The target is the Mlr0480 protein from Hyphomicrobiales.

Target sequence: MKPHVRAAVAAIALSHSSGRNVSSVYSYSELKYVNIDASVQGNVVDAYDYNNSCHIDGTLPSLYHYGQNSHIDLQPQSGGQYDGYDYGSNSHFELTVSGNSAELYDYGEGGFFSFST

Starting minibinder sequence: KLSLKELKEKGAERFEELGYKIPPEKKMVVNISSSSAEGKTEEEIVEILREAGMEAVPFVDEDGNVEYFLYDLEELERLAQ

In silico complex, binder last:
């Protein structure tokens, strides 16, 4: 997955899990804040990545990333866990939200990527 | 490549080697992107992460890449009491 796509799905999952809007996430792997507005009401997602000027929207588990012009599956599980697939990079990922932190395993890159809000 | 659970367990071991007693479920793992790490030493990266509120312990994975186990710095200071 591209770094900004990982940050976007992390922001969406953090918003979905908390029921609150997210305005940015800190990427520990990039050592910087990523400016993403994520609003999730129930399973309806409306997000905007200000760093890349692109929209992400849909209804979970089915999202569309307008920057990649491709779908993202983000399937909620239980206990703040999400299974995902990024059609832009053809990569499976797993994401776990705990409090204000998100941990993403990217099967395409073969690594973990951590975020906080 | 290790699963998230295996990495959290390994992170607990690394912090325990440094004398901390941290529940495994509290540890995070980060993979520093090559572009973000370019021109930075491990010491510089650890400093940046401390400013972001995280204590970081570097380790070398099976592929020779440097990765970092993270723990919340405020919580770590509390556990050191």
């Amino acid at each position: 997955m591209k770094p900004h796509v990982r940050a976007a799905v992390a922001a969406i999952a953090l918003s979905h899990s908390s029921g609150r809007n997210v305005s940015s996430v800190y990427s520990y792997s990039e050592l910087k804040y990523v400016n993403i507005d994520a609003s999730v009401q129930g399973n309806v997602v409306d997000a905007y990545d200000y760093n890349n000027s692109c929209h992400i929207d849909g209804t979970l588990p089915s999202l569309y990333h307008y920057g990649q012009n491709s779908h993202i599956d983000l399937q909620p599980q239980s206990g703040g866990q999400y299974d995902g697939y990024d059609y832009g990079s053809n990569s499976h990922f797993e994401l776990t939200v705990s409090g204000n932190s998100a941990e993403l395993y990217d099967y395409g890159e073969g690594g973990f990527f951590s975020f906080s809000t | 490549k290790l699963s998230l659970k295996e990495l959290k367990e390994k992170g607990a071991e690394r912090f325990e080697e440094l004398g901390y007693k941290i529940p495994p479920e509290k540890k995070m793992v980060v993979n520093i992107s090559s572009s973000s790490a370019e021109g930075k030493t491990e010491e510089e990266i650890v400093e940046i992460l401390r400013e972001a509120g995280m204590e970081a312990v570097p380790f070398v994975d099976e592929d020779g890449n440097v990765e970092y186990f993270l723990y919340d710095l405020e919580e770590l200071e509390r556990l050191a009491q």

All structures and effects of mutation described here are computational predictions, not measurements.

The binder mutation S33V sharply lowers predicted affinity relative to the starting design, which serves as the baseline until a variant outperforms it. S33 lies in a loop and forms a main-chain hydrogen bond with target S29, whereas the valine variant cannot be placed reliably on the target. A β-branched side chain may disfavor the loop conformation that this bond requires.

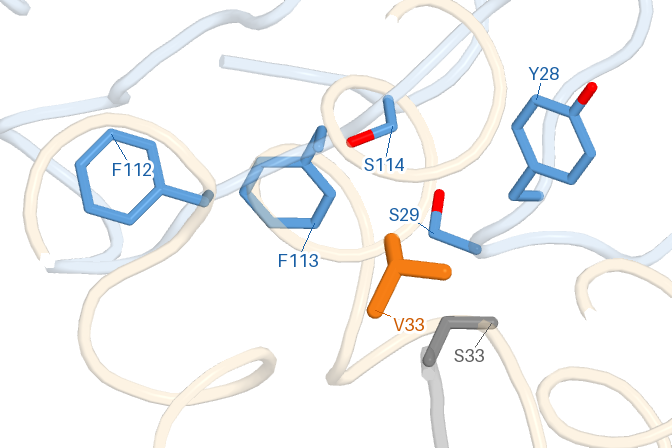
S33V laid onto the baseline pose, with the old side chain gray, the new one orange, and target residues including Y28, S29 and F113 blue. Here and below, any dashes link polar atoms that lie close in one sampled model; the text follows the consensus of the predictions, so the two can differ.

L4Q+V29I outperforms the baseline in silico by a wide margin and replaces it. In the binder's first helix, L4 rests against target F112; glutamine keeps that contact, packs against Y105 and hydrogen-bonds to E94 and Y107. In the first strand, binder I29 meets F112 as valine does, although a backbone hydrogen bond to target S114 is absent from this model. Either the new polar contacts or fuller packing around F112 could account for the gain.

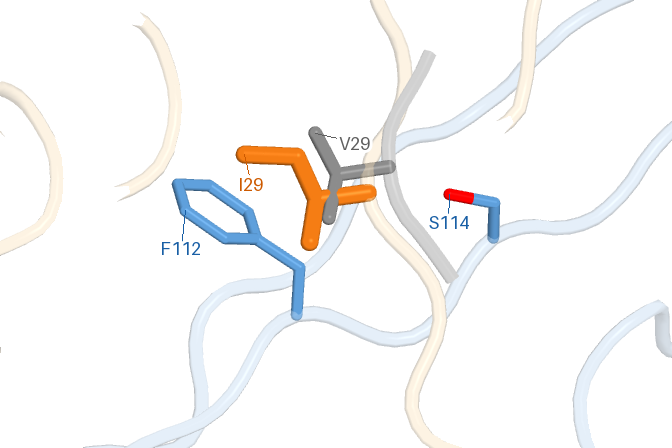
V29I beside target F112 and S114.

Q4T leaves predicted affinity essentially unchanged, so Q4 stays. Threonine still touches target F112 but gives up E94, Y105 and Y107, while binder V30 gains contact with target F113. This suggests that the hydrogen bonds of glutamine contribute little, perhaps because water satisfies the same groups about as well.

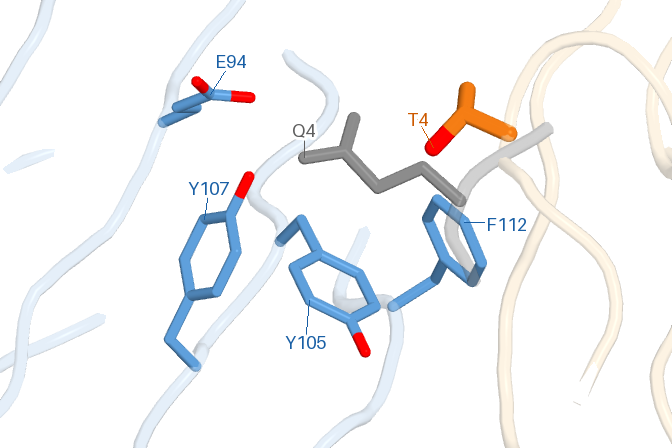
Q4T with target E94, Y105, Y107 and F112.

With L7K+S36A, predicted affinity falls, and the pair is set aside. Binder L7, in the first helix, lies against target F112, which lysine only grazes. In the loop, alanine exchanges serine's hydrogen bond to the target E30 backbone for packing against L31, and binder S33 gains a hydrogen bond to E30. Lost nonpolar cover over F112 is a plausible cause, though neither mutation is tested alone.

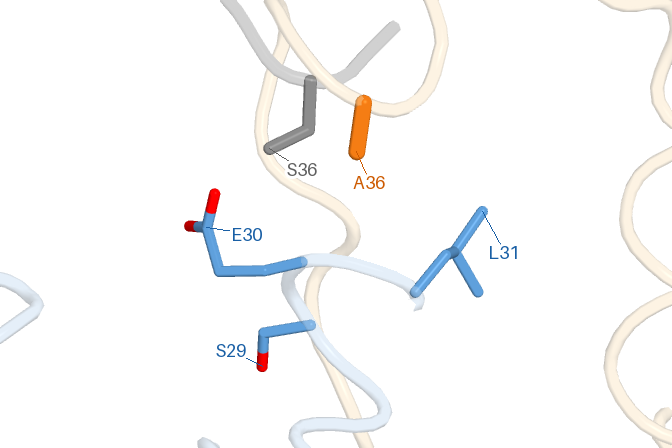
S36A near target S29, E30 and L31.

The variant L7I+I32Q underperforms severely in silico. In the baseline, binder L7 contacts target F112 and the loop residue I32 sits against target S29 and L31; the variant yields no dependable binding mode. A polar amide may be a poor neighbor for L31, but the altered branching at position 7 could also contribute.

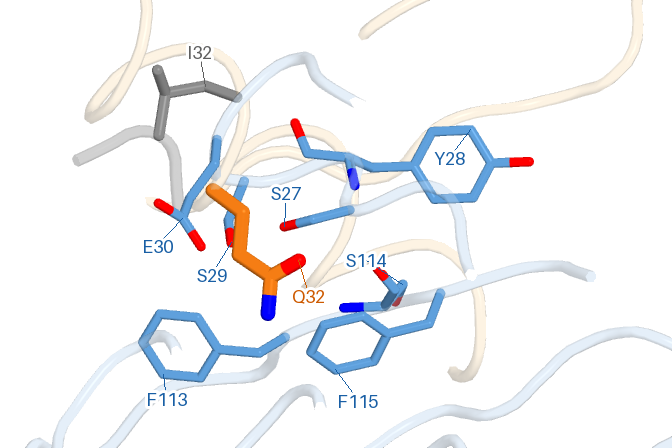
I32Q laid onto the baseline pose, among target residues including Y28, S29 and E30.

Predicted affinity drops steeply for Q4W+I32L. Tryptophan lies against target E103 and F112 in place of glutamine's wider reach to E94, Y105 and Y107, while leucine retains isoleucine's partners, S29 and L31. Since Q4T sheds the same contacts without penalty, the bulk of the indole or the different shape of leucine is the likelier cause.

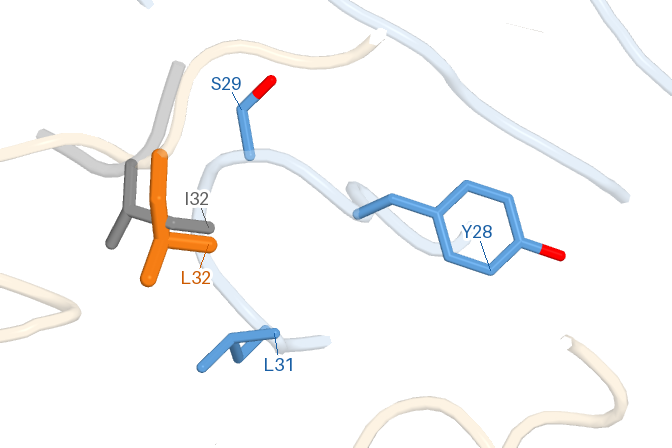
I32L with target Y28, S29 and L31.

V30T+S36A raises predicted affinity greatly and becomes the baseline. In the binder's first strand, V30 contacts target Y28, S29 and S114. Threonine, nearly the same shape but bearing a hydroxyl, stays against Y28 and hydrogen-bonds to the S114 backbone. A36 again trades a hydrogen bond to target E30 for contact with L31. Elsewhere, binder S33 bonds to E30, binder K40 reaches L31, and binder E67 bonds to the target F112 backbone. Threonine plausibly suits a site offering both an aromatic ring and a polar main chain, but its contribution cannot be separated from that of alanine.

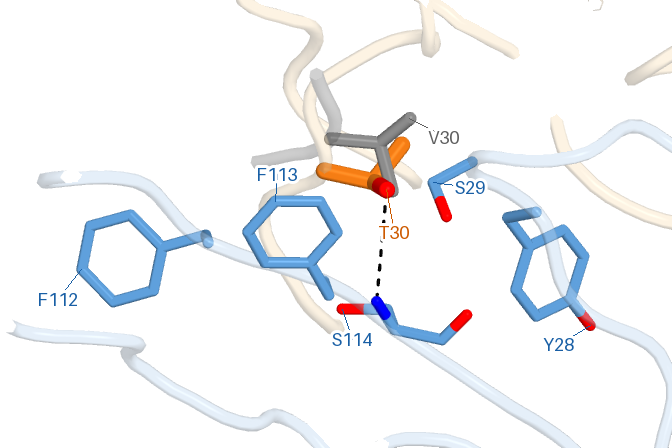
V30T amid target Y28, S29, F112, F113 and S114.

L70I, in the binder's third strand, underperforms this baseline in silico. Both isomers contact target Y28, but in the variant binder M28 parts from Y28, and the contacts of K40 with L31 and of E67 with F112 disappear. Binder Q4 recovers contacts with E94, Y105 and Y107 that the current baseline lacks, without making up the loss. Branching closer to the backbone may disturb the packing around Y28.

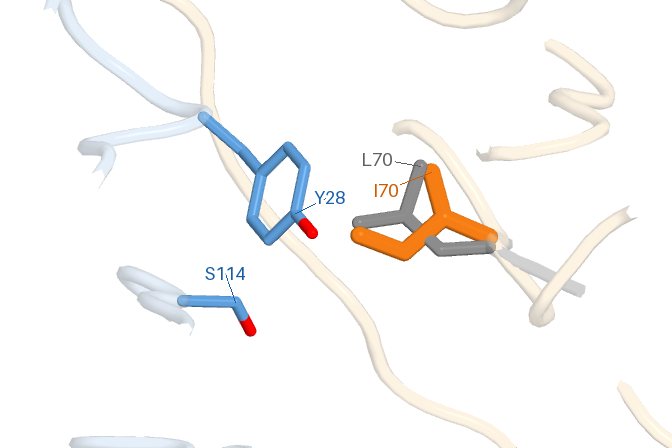
L70I beside target Y28 and S114.

For I29L+L70Y, predicted affinity falls far below the baseline. Leucine preserves what I29 does in that model, packing against target F112 and making backbone hydrogen bonds to E103 and S114. Tyrosine keeps Y28 and adds a hydrogen bond to S114. Binder Q4 and K8 also gain contacts, while E67 loses its bond to F112. The contacts do not explain so large a fall, although a poorer steric fit at either position is possible.

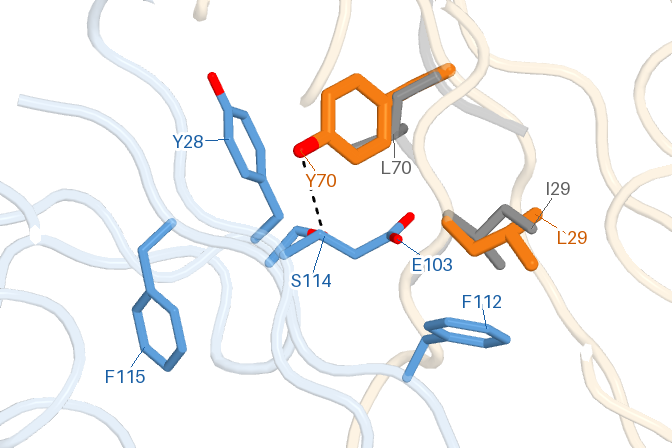
I29L+L70Y with target Y28, E103, F112, S114 and F115.

I32R+I48V underperforms heavily in silico. Both binder isoleucines, one in the loop and one in the second helix, press against target L31, and their replacement leaves the arrangement of the complex uncertain. Introducing a charge while shortening a neighbor probably dismantles the nonpolar surroundings of L31.

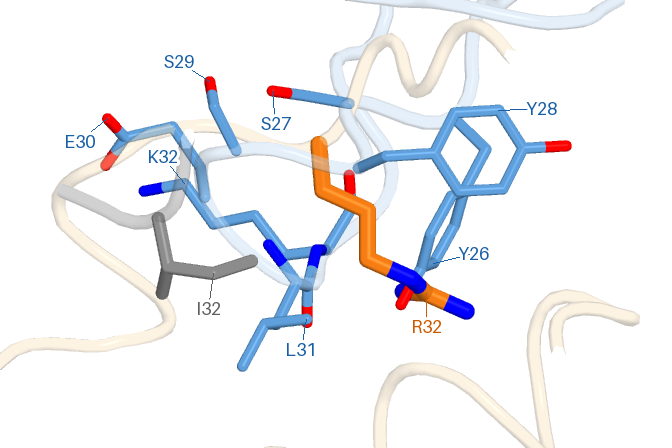
I32R laid onto the baseline pose, alongside target residues Y26 to K32.

A large fall in predicted affinity accompanies M28I+T30W. In the baseline's first strand, M28 spans target Y28, S101 and S114, and T30 engages Y28 and the S114 backbone. No trustworthy placement emerges for the variant. Tryptophan lacks the hydroxyl and is probably too large for a site that accommodates valine and threonine, though M28I may share responsibility.

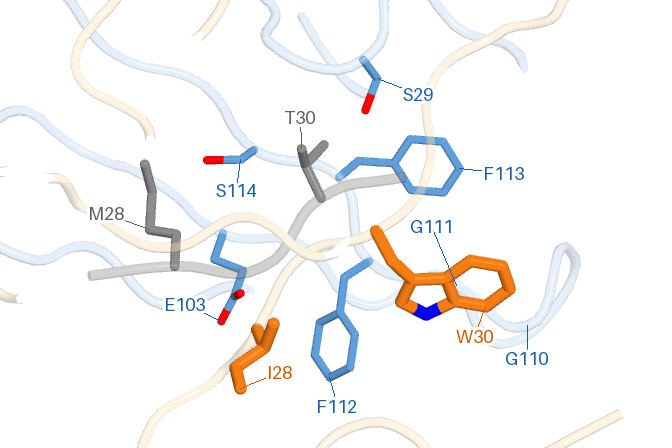
M28I+T30W with target residues including S29, E103, F112 and S114.

I29V+N31G also lowers predicted affinity sharply. Binder I29 normally contacts target E103, F112 and S114, while the loop residue N31 pairs with the F112 backbone and leans on F113. In the variant, the binder sits differently and neither position keeps a consistent partner. Because V29 supports the original pose in the starting design, suspicion falls on glycine, whose flexibility and lack of a side chain could loosen this segment.

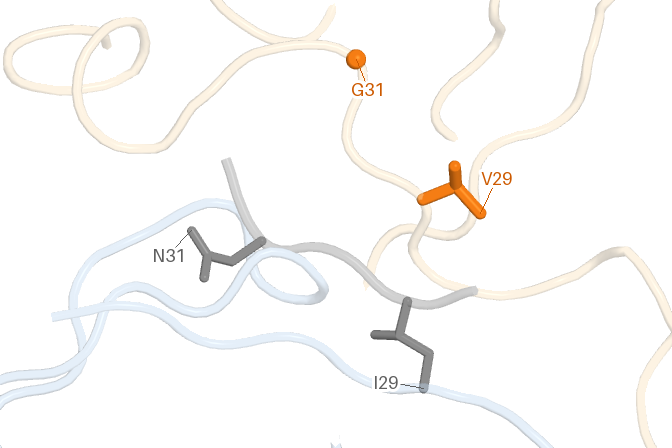
I29V+N31G with the baseline binder laid onto the variant's pose, and no target residue near enough to draw.

K27L outperforms the baseline in silico and is carried forward. This binder loop position is peripheral: lysine only brushes target S98 and S101, and leucine has similarly marginal contact with E103. Binder K8, however, now forms a salt bridge with E103. The benefit may be indirect, with the removal of a nearby positive charge favoring that pairing.

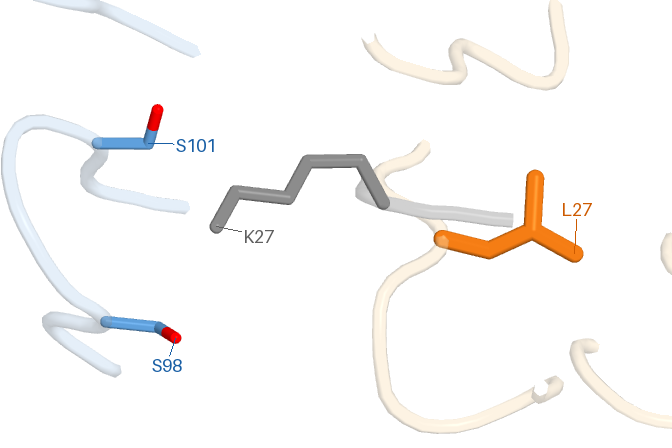
K27L near target S98 and S101.

Predicted affinity holds level with K8R+M28K, which is not adopted. Arginine maintains the salt bridge from the first helix to target E103. Lysine at position 28 keeps S101 but exchanges Y28 and S114 for a hydrogen bond to S98, while binder N31 loses contact with F113 and E67 with F112. Both positions appear to accept other long, flexible side chains, unless opposing effects cancel.

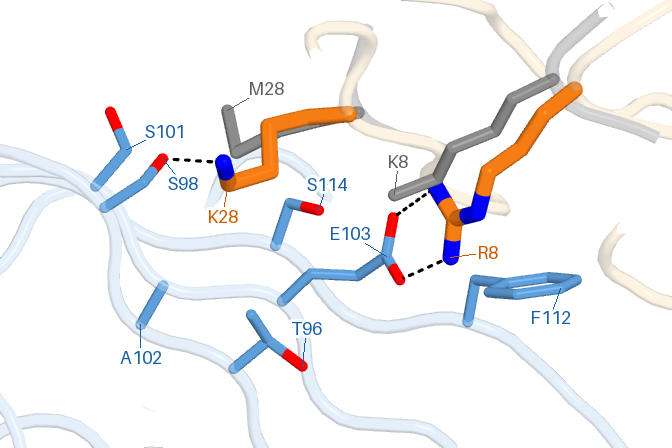
K8R+M28K with target residues including S98, S101, E103 and S114.

I32N lowers predicted affinity. Asparagine hydrogen-bonds to the backbone of target Y28 but abandons isoleucine's packing against L31, and binder S33 and E67 lose bonds to the S29 and F112 backbones, respectively. This isolated mutation suggests that nonpolar packing is worth more here than a new hydrogen bond. It agrees with the paired variants containing Q32 and R32, while the one containing L32 hints that shape matters too.

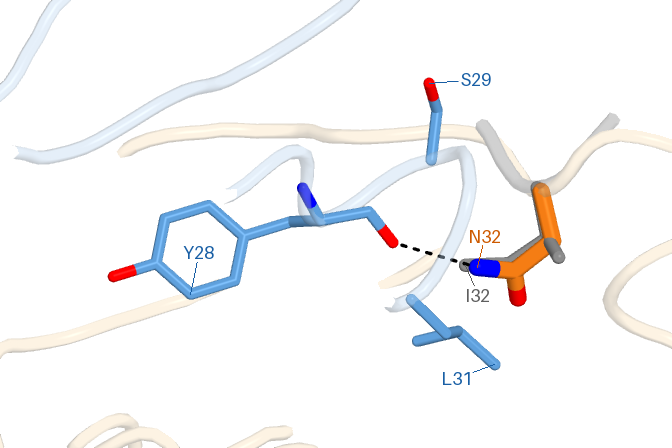
I32N beside target Y28, S29 and L31.

N31Y performs on a par with the baseline in silico, and N31 is retained. Tyrosine preserves the main-chain pairing with target F112 and the packing against F113, but lacks asparagine's additional bond to the F112 backbone. Binder L7 and E67 also lose contact with F112. Read alongside the glycine variant, this implies that backbone pairing and a side chain able to meet F113 matter more than the amide.

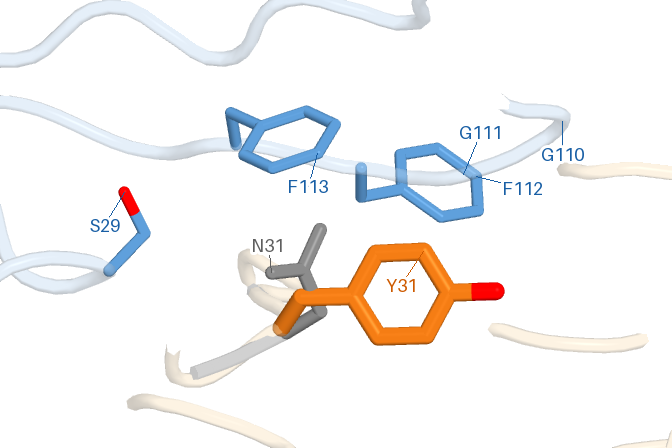
N31Y with target S29, G110, G111, F112 and F113.

The best design overall carries L4Q+K27L+V29I+V30T+S36A. Its interface is modelled with confidence, and its predicted affinity is far above that of the starting design.

Final sequence: KLSQKELKEKGAERFEELGYKIPPEKLMITNISSSAAEGKTEEEIVEILREAGMEAVPFVDEDGNVEYFLYDLEELERLAQ

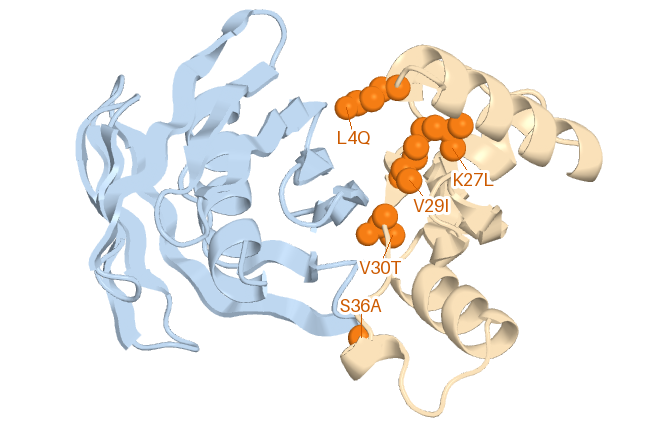
The final complex, with the target pale blue, the binder pale orange, and side chains that differ from the start as orange spheres.

Taken together, the predictions favor a binder that hydrogen-bonds to the target's main chain at S29, F112 and S114 while covering the side chains of Y28, L31 and F112. Binder residues 29 to 33 form the center of this interface. The preferred pattern is isoleucine at 29 against F112, a compact hydroxyl-bearing residue at 30, asparagine or tyrosine at 31 against F113, isoleucine at 32 against L31, and serine at 33. Around them, nonpolar binder side chains complete the packing: L7 on F112, A36, I48 and L49 on L31, and L49, M54 and L70 on Y28. The edge is more permissive, accepting glutamine or threonine at 4 and apparently either lysine or arginine at 8 opposite E103, with leucine preferred to lysine at 27.

The predictions argue most directly against valine at 33, asparagine at 32 and isoleucine at 70. With less certainty, because the evidence comes from paired mutations, they also disfavor charge at 7 or 32, tryptophan at 4 or 30, and glycine at 31. Preserving side-chain shape in the packed positions appears to serve predicted affinity better than simply adding contacts.